# Mutating a nanobody against the GCN5 bromodomain

The target is the bromodomain of histone acetyltransferase GCN5 from Yarrowia lipolytica: PHFAVMQHVLSELQNHASAWPFAQAVNRDEVPDYYEVIKEPMDLSTMEQRLEADSYKTMEEFVYDARLVFNNCRAYNNETTTYYKNANKLEKFMVAKIKEI

The starting nanobody, numbered sequentially along its chain: EVQLVESGGGLVQPGGSLRLSCAASGFTSGISEMGWFRQAPGQEREFVALINYVYRITDYSDSAKGRFTISRDNAKNTVYLQMNSLKPEDTGVYFCAAAVKSAGPDDVDGYDYWGQGTQVTVSS

Here is the predicted structure of the unmutated complex.
Amino acid sequence: PHFAVMQHVLSELQNHASAWPFAQAVNRDEVPDYYEVIKEPMDLSTMEQRLEADSYKTMEEFVYDARLVFNNCRAYNNETTTYYKNANKLEKFMVAKIKEI
Amino acid sequence: EVQLVESGGGLVQPGGSLRLSCAASGFTSGISEMGWFRQAPGQEREFVALINYVYRITDYSDSAKGRFTISRDNAKNTVYLQMNSLKPEDTGVYFCAAAVKSAGPDDVDGYDYWGQGTQVTVSS
């Protein structure tokens, strides 16, 4: 039951118009300095892998990883960028989606 | 400490094509984003295209969309701008720029390194 809810929320996040910056992990070989700044990297594909591996025991663990996606983006990027703004939009969408549950 | 050198500019007829190159040297491993900007005389620098390495995306100005393509060759540390269907309005000096932190199309000041520019003239 909680797996199905998490899977639904994640699917909705992945399909959202603001999700495109967060679809995949940052390439360590191309942007090594990213990993010097961001200590807990997270992206939607990694969350999907963890969900499929039954790694999330509670909704709170799921939301923690989702907030890493948004917070990492806001920490790494200037607030004026499209990337920062997409993190804000997607987070608001997620909060609303979880409240519907 | 990053140096950018543009090449490939020139005189071309309307409807023609040019390929600009931007060779990067120095400590390029910290660069998150590369961009192309252009400037006509008496005008401010105008965004043309960017490639962002963090999120693996490209973006284009409305005037460039559908006609210009930004790409890269990591083996040569080079970024390209393929310009097709050129118009007289595309005339200007084209600058390559690099940003350590992602800047986006609206933040010219967020680009840390700039080339000297290459002239593109579209005229019959």
């Amino acid at each position: 039951p909680h797996f199905a809810v998490m899977q639904h929320v994640l699917s909705e996040l992945q399909n959202h118009a603001s999700a495109w910056p967060f679809a995949q992990a940052v390439n360590r070989d191309e942007v090594p300095d990213y990993y010097e700044v961001i200590k807990e990297p997270m992206d939607l594909s990694t969350m999907e892998q963890r969900l499929e591996a039954d790694s999330y025991k509670t909704m709170e663990e799921f939301v923690y990883d989702a907030r890493l996606v948004f917070n990492n983006c806001r920490a790494y990027n200037n607030e004026t960028t499209t990337y920062y703004k997409n993190a804000n939009k997607l987070e608001k969408f997620m909060v609303a989606k979880i409240k519907e549950i | 400490e990053v140096q950018l050198v543009e090449s490939g500019g020139g005189l071309v007829q309307p409807g023609g094509s040019l390929r600009l190159s931007c060779a990067a040297s120095g400590f390029t491993s910290g660069i998150s984003e590369m961009g192309w900007f252009r400037q006509a005389p008496g005008q401010e620098r105008e965004f043309v295209a960017l490639i962002n390495y963090v999120y693996r995306i490209t973006d284009y100005s409305d005037s460039a969309k559908g006609r210009f393509t930004i790409s890269r060759d990591n083996a040569k540390n080079t970024v390209y701008l393929q310009m097709n269907s050129l118009k007289p309005e595309d005339t200007g000096v084209y600058f390559c720029a690099a940003a350590v932190k992602s800047a986006g199309p609206d933040d010219v000041d967020g680009y840390d390194y700039w080339g000297q520019g290459t002239q593109v003239t579209v005229s019959s």

Every structure and outcome here is a computed prediction, and none has been measured.

## Round 1: V100K, S102T

In the binder's CDR3 loop, Val100 grazes target Tyr76 and Ser102 rests against target Tyr83. Does V100K with S102T strengthen or weaken the predicted complex?

It does neither, so the starting design remains the running best. Both contacts persist, and Thr102 adds a hydrogen bond to target Asn77 without evident benefit.

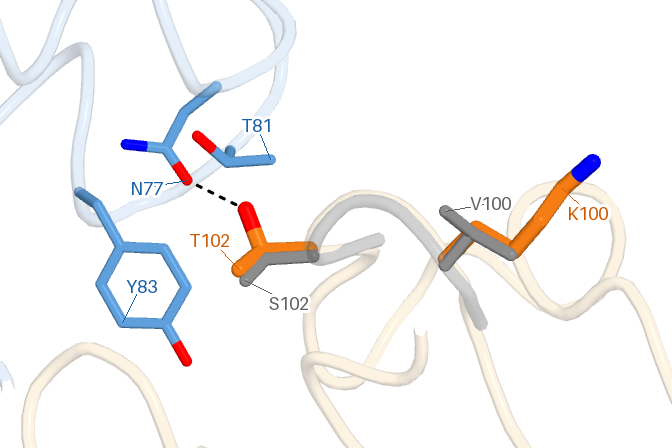
S102T and V100K, with old side chains gray, new ones orange, and target Asn77, Thr81 and Tyr83 blue. Here and below, any dashes link polar atoms that lie close in one sampled model; the text goes by what most predictions agree on, which may be fewer bonds.

## Round 2: Y55S, A103K, D107T

Binder Tyr55 lies against target Pro21, Asn77 and Tyr83, hydrogen-bonding to Asn77. Binder Ala103 and Asp107 skim the target around Thr80 and Thr81. Does this trio send predicted binding up, down, or leave it flat?

Down. No reliable binding position emerges. Losing the aromatic ring is a plausible cause, though three residues change together.

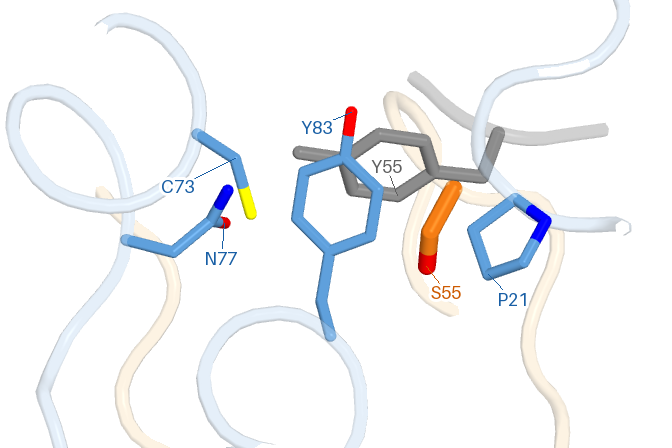
Y55S beside target Pro21, Cys73, Asn77 and Tyr83.

## Round 3: G30Y, E33A

In CDR1, Gly30 brushes target Asp33 and Glu33 hydrogen-bonds to target Tyr83. Suppose the G30Y, E33A variant is claimed to beat the running best. Agree or disagree?

Disagree; it is predicted to bind worse, and its placement is uncertain. Alanine cannot make the glutamate's hydrogen bond, but the added tyrosine could also be responsible.

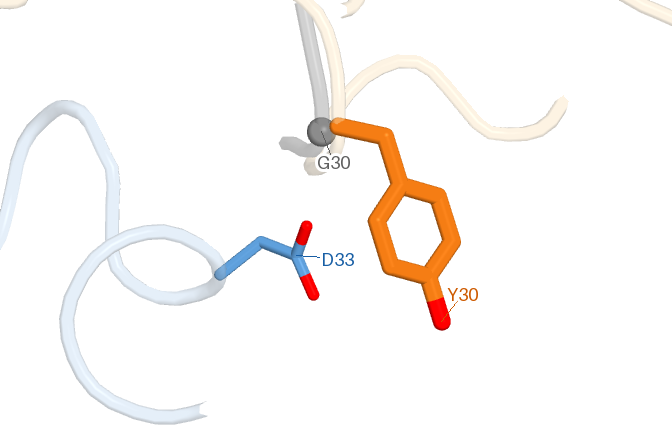
G30Y beside target Asp33.

## Round 4: I57G

In CDR2, Ile57 leans on target Trp20 and Tyr83. Does removing its side chain strengthen or weaken the modelled complex?

It strengthens it, and I57G is carried forward. Gly57 only grazes Trp20, while binder Arg56 gains contact with target Asn27. Binder Val54 and Tyr55 lose packing against target Tyr34 and Asn77, respectively. Perhaps glycine's small size or flexibility lets the loop settle more comfortably.

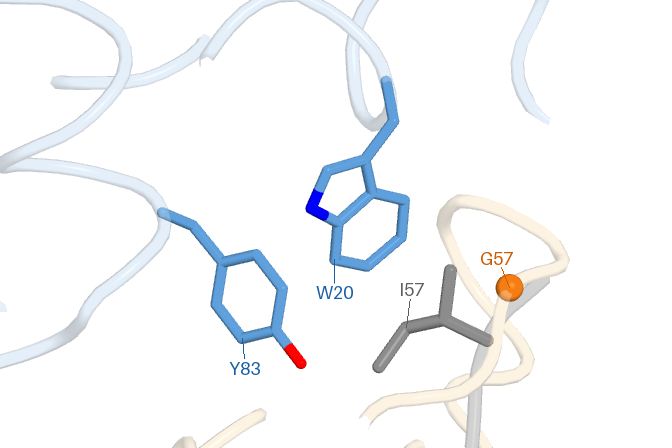
I57G beside target Trp20 and Tyr83.

## Round 5: V54W, G57V, P105S

Binder Val54 nestles among target Val26, Val31 and Tyr76. Binder Gly57 and Pro105 lightly touch target Trp20 and Thr82, respectively. Up, down, or flat: where do these mutations take predicted binding?

Far down, with no dependable pose. Tryptophan may overfill the valine's space, although its effect is not isolated.

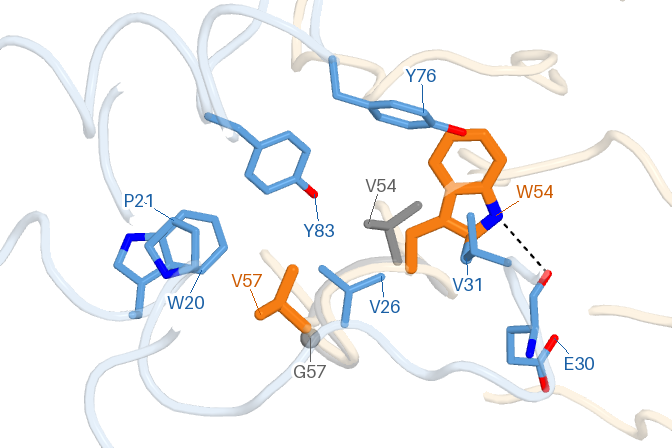
V54W and G57V among target Trp20, Val26, Val31, Tyr76 and Tyr83.

## Round 6: N52Y, V54W, R56Q

Binder Asn52 hydrogen-bonds to target Tyr83, and binder Val54 occupies its hydrophobic patch. Binder Arg56 hydrogen-bonds to target Gln24 and the Ala25 backbone. Would you agree that this variant beats the running best?

You should disagree; predicted binding is far worse, with no clear docking arrangement. V54W has now appeared in two large losses, which suggests crowding without proving it.

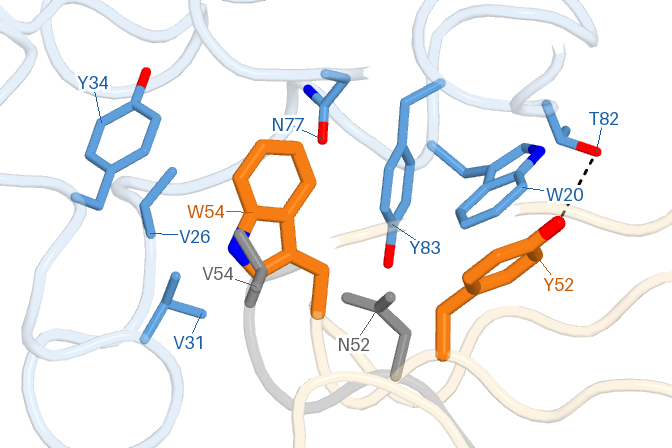
V54W and N52Y among target Trp20, Val26, Val31, Tyr34 and Tyr83.

## Round 7: Y55F, R56M

Binder Tyr55 now sits against target Pro21, Val26 and Tyr83, still bonded to Asn77. Binder Arg56 holds target Gln24 and Ala25. Does Y55F with R56M strengthen or weaken the predicted complex?

It weakens it greatly, leaving the pose unresolved. Both replacements keep much of the bulk but discard polar groups, so hydrogen bonding probably matters at one or both positions.

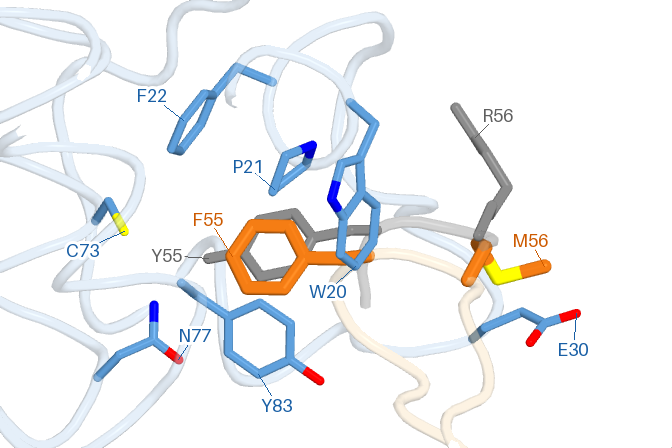
Y55F and R56M among target Trp20, Pro21, Glu30, Asn77 and Tyr83.

## Round 8: Y55R, A103I

Binder Tyr55 reaches target Asn77, while binder Ala103 skims target Thr81 and Tyr83. With Y55R and A103I, is expected binding up, down, or flat?

Sharply down, and the nanobody cannot be placed reliably. Arginine can donate hydrogen bonds, but its charge may suit the tyrosine's largely nonpolar surroundings poorly.

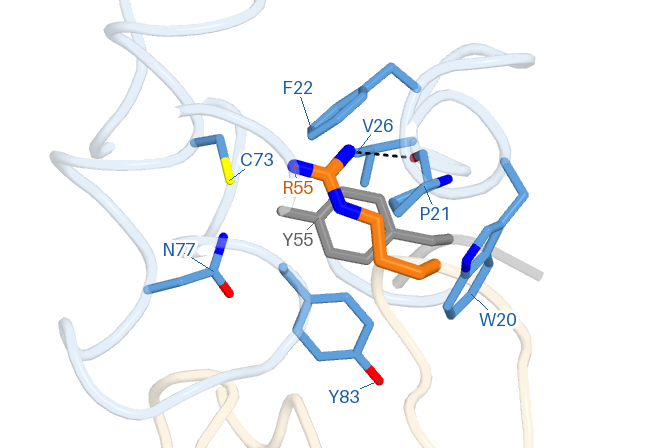
Y55R among target Pro21, Val26, Asn77 and Tyr83.

## Round 9: R56Q, P105S, D107N

Binder Arg56 contacts target Gln24, Ala25 and Asn27. Binder Pro105 and Asp107 only brush target Thr82 and Thr80, respectively. The claim is that this variant outdoes the running best. Agree or disagree?

Agree; it is predicted to bind far better, and all three mutations are kept. Gln56 retains the packing and the bond to Ala25. The Ser105 backbone hydrogen-bonds to Thr82, and Asn107 to Thr80. Binder Glu33 and Asp59 also gain packing against target Tyr83 and Trp20, respectively.

Replacing proline frees a backbone NH, and asparagine offers a donor that aspartate lacks. Both may suit these threonines, though no single mutation can take the credit.

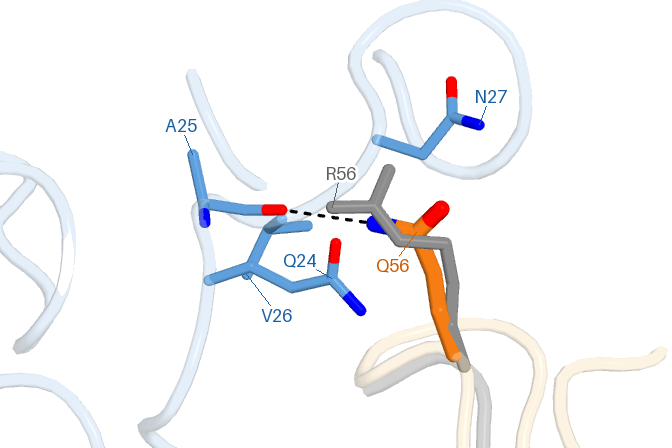
R56Q beside target Gln24, Ala25, Val26 and Asn27.

## Round 10: Q56R, A103S, Y111W

Binder Gln56 engages target Gln24, Ala25 and Asn27. In CDR3, Ala103 skims target residues 81 to 83, and Tyr111 has no lasting contact. Do these mutations strengthen or weaken the computed complex?

They weaken it considerably. Arg56 keeps only the Ala25 bond, Ser103 grazes target Thr81, and Trp111 finds no partner. The pose moves, parting binder Tyr55 from target Val26. Glutamine may fit position 56 better, but the other changes cloud the comparison.

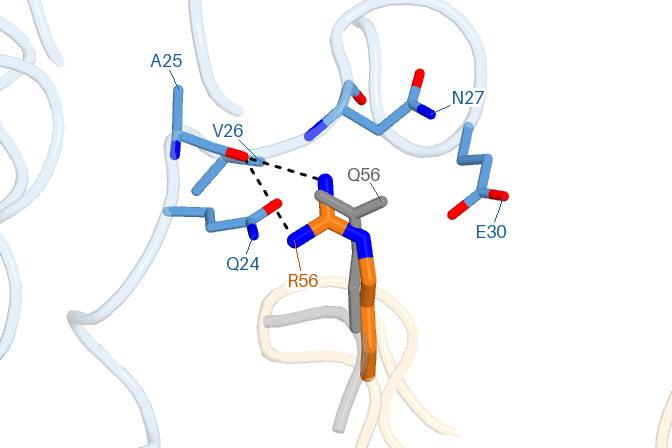
Q56R beside target Gln24, Ala25, Asn27 and Glu30.

## Round 11: D109E

Binder Asp109 makes no consistent contact with the target. Up, down, or flat: how does D109E affect predicted binding?

Down. Glu109 is equally unengaged, yet the nanobody shifts. Binder Tyr55 loses target Val26, and binder Gln56 loses target Ala25 and Asn27. The effect seems indirect, possibly through CDR3's shape.

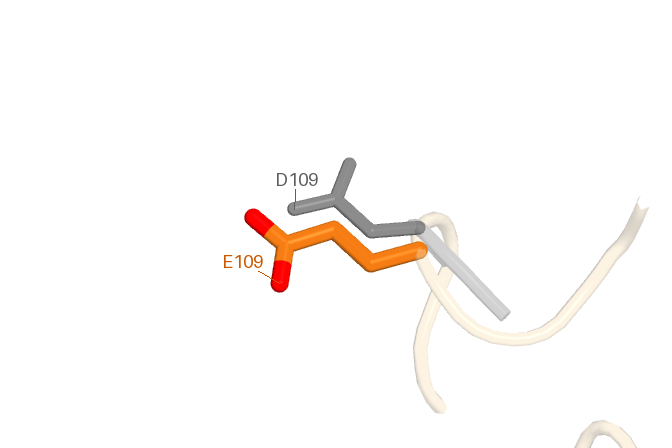
D109E, with the old binder overlaid on the new pose and no target residue close enough to draw.

## Round 12: S102P, N107L

Binder Ser102 rests on target Tyr83, and binder Asn107 hydrogen-bonds to target Thr80. Someone claims that S102P with N107L improves on the running best. Do you agree?

Disagree; modelled binding is much worse. Pro102 meets target Tyr76 instead, Leu107 has no stable contact, and binder Tyr55 and Gln56 lose contacts as the pose changes. Proline's rigidity or leucine's nonpolar side chain could each contribute.

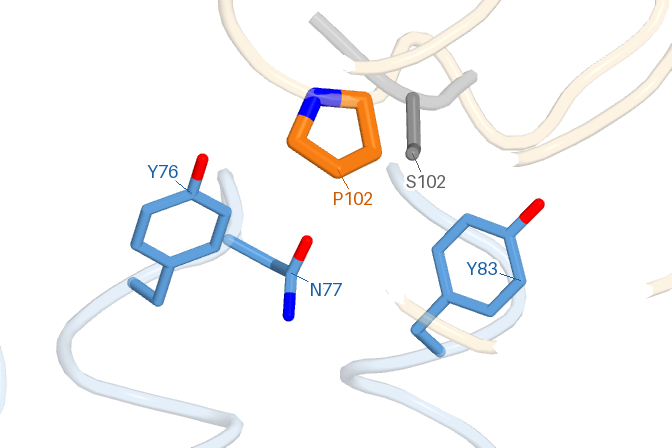
S102P beside target Tyr76, Asn77 and Tyr83.

## Round 13: G57W, G104T

Binder Gly57 grazes target Trp20, and binder Gly104 grazes target Thr82 and Tyr83. Does giving them these side chains strengthen or weaken the predicted complex?

It weakens it severely. Trp57 presses against Trp20 and Tyr83, and Thr104 brushes target Thr80 and Thr81. However, the binder moves, and its Gln56 loses the bond to target Ala25. As round 4 suggests, bulk at position 57 may cost more than its contacts repay.

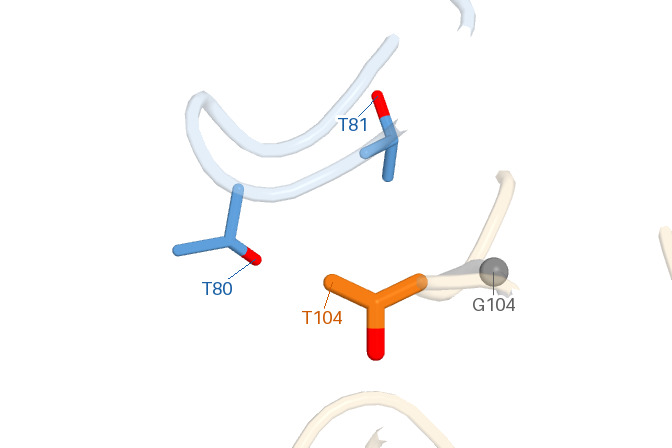
G104T near target Thr80 and Thr81, with the old binder overlaid on the new pose.

## Round 14: Y55D, G104Y

Binder Tyr55 lies among target Pro21, Val26 and Tyr83, with binder Gly104 beside target Thr82. Is predicted binding up, down, or flat after Y55D and G104Y?

Far down, without a trustworthy pose. Burying a short, charged aspartate is probably costly, and tyrosine may also crowd position 104.

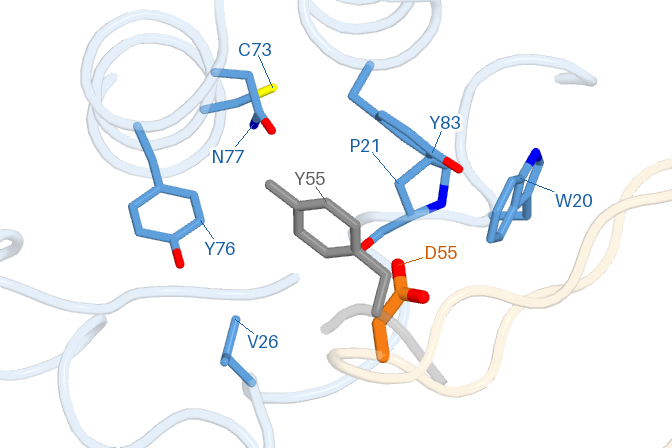
Y55D overlaid on the earlier pose, near target Pro21, Val26, Asn77 and Tyr83.

## Round 15: Y53F, Y55N, G104R

Binder Tyr53 lightly touches target Glu30 and Val31. Binder Tyr55 bonds to target Asn77, and binder Gly104 skims target Thr82 and Tyr83. Agree or disagree: this variant surpasses the running best?

Disagree; it is expected to bind far worse, and no convincing placement appears. Asparagine can hydrogen-bond but lacks tyrosine's reach and ring, one plausible cause among three changes.

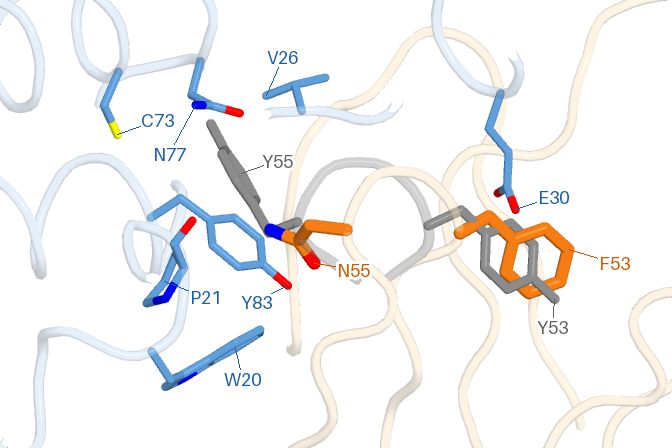
Y55N and Y53F overlaid on the earlier pose, near target Pro21, Glu30, Asn77 and Tyr83.

## Round 16: Y53K, V108L

Binder Tyr53 sits at the fringe of target Glu30 and Val31, while binder Val108 has no regular partner. Does Y53K with V108L strengthen or weaken the modelled complex?

It strengthens it greatly, and both mutations are kept. Lys53 still only brushes those residues, and Leu108 stays unengaged. Binder Arg72 and Lys76 even lose salt bridges to target Glu30. Lysine might suit that acidic neighbourhood, but the contacts do not explain the gain.

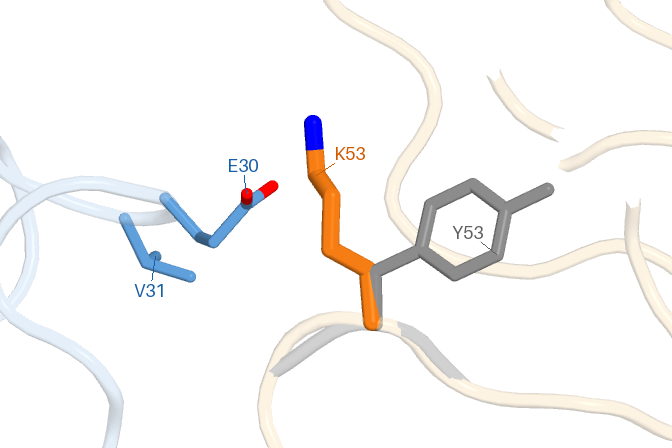
Y53K beside target Glu30 and Val31.

## Round 17: N52V

Binder Asn52 hydrogen-bonds to target Tyr83. Up, down, or flat: what does N52V do to predicted binding?

Steeply down. Val52 lies against target Trp20 and Tyr83 but cannot make that bond, and binder Leu50, Tyr55 and Gln56 each lose a packing contact. New packing apparently fails to replace a well-placed polar group.

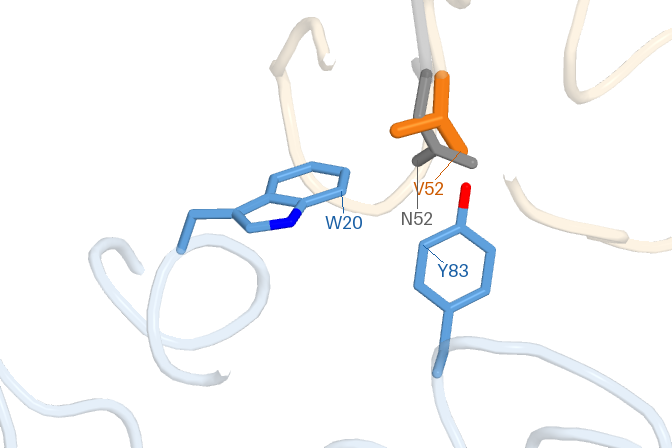
N52V beside target Trp20 and Tyr83.

## Round 18: Y55S

Binder Tyr55 still contacts target Pro21, Val26 and Tyr83 and bonds to Asn77. The claim is that Y55S alone betters the running best. Agree or disagree?

Disagree; predicted binding is far worse, with no settled pose. This time the mutation is isolated. Serine keeps a hydroxyl, but probably can neither fill the pocket nor reach Asn77.

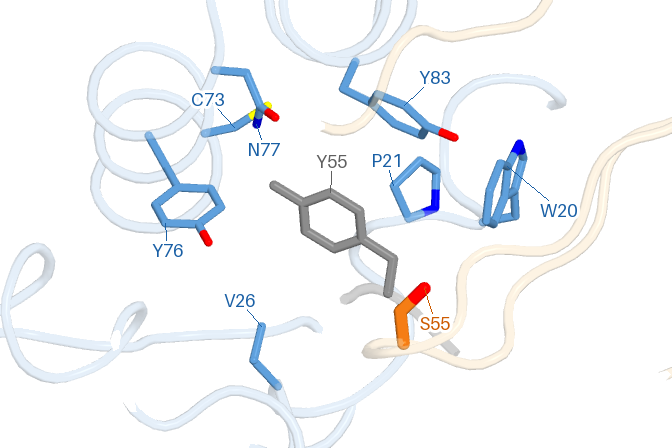
Y55S overlaid on the earlier pose, near target Pro21, Val26, Asn77 and Tyr83.

## What the target wants from a binder

The overall best comes from round 16 and is predicted to bind far better than the start, with a confidently modelled interface. It carries Y53K, R56Q, I57G, P105S, D107N and V108L: EVQLVESGGGLVQPGGSLRLSCAASGFTSGISEMGWFRQAPGQEREFVALINKVYQGTDYSDSAKGRFTISRDNAKNTVYLQMNSLKPEDTGVYFCAAAVKSAGSDNLDGYDYWGQGTQVTVSS

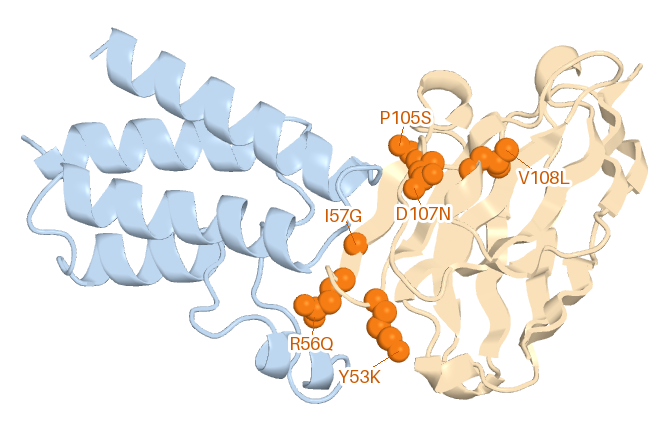
The final complex, with the target pale blue, the binder pale orange and the mutated side chains as orange spheres.

The predictions favor a tyrosine at binder position 55, its ring among target Pro21, Val26 and Tyr83 and its hydroxyl bonded to Asn77. Around it, they favor a compact hydrophobic residue at 54, glutamine at 56 and glycine at 57. Binder Asn52 and Glu33 supply polar partners for target Tyr83, while binder Leu50 and Asp59 cover target Trp20.

In CDR3, they favor a small residue at 102 and hydrogen bonds to the target's threonines. Binder Ala103, Ser105 and Asp106 bond to target Thr82 through their backbones, and binder Asn107 bonds to target Thr80. Asp106 also forms a salt bridge with target Lys85. Binder Lys53 and Leu108 are favored as a pair, for unclear reasons.

The predictions argue against replacing binder Tyr55, putting valine at 52 or lengthening Asp109. Less certainly, because those mutations came in groups, they also disfavor bulk at 54, 57 and 104 and proline at 102.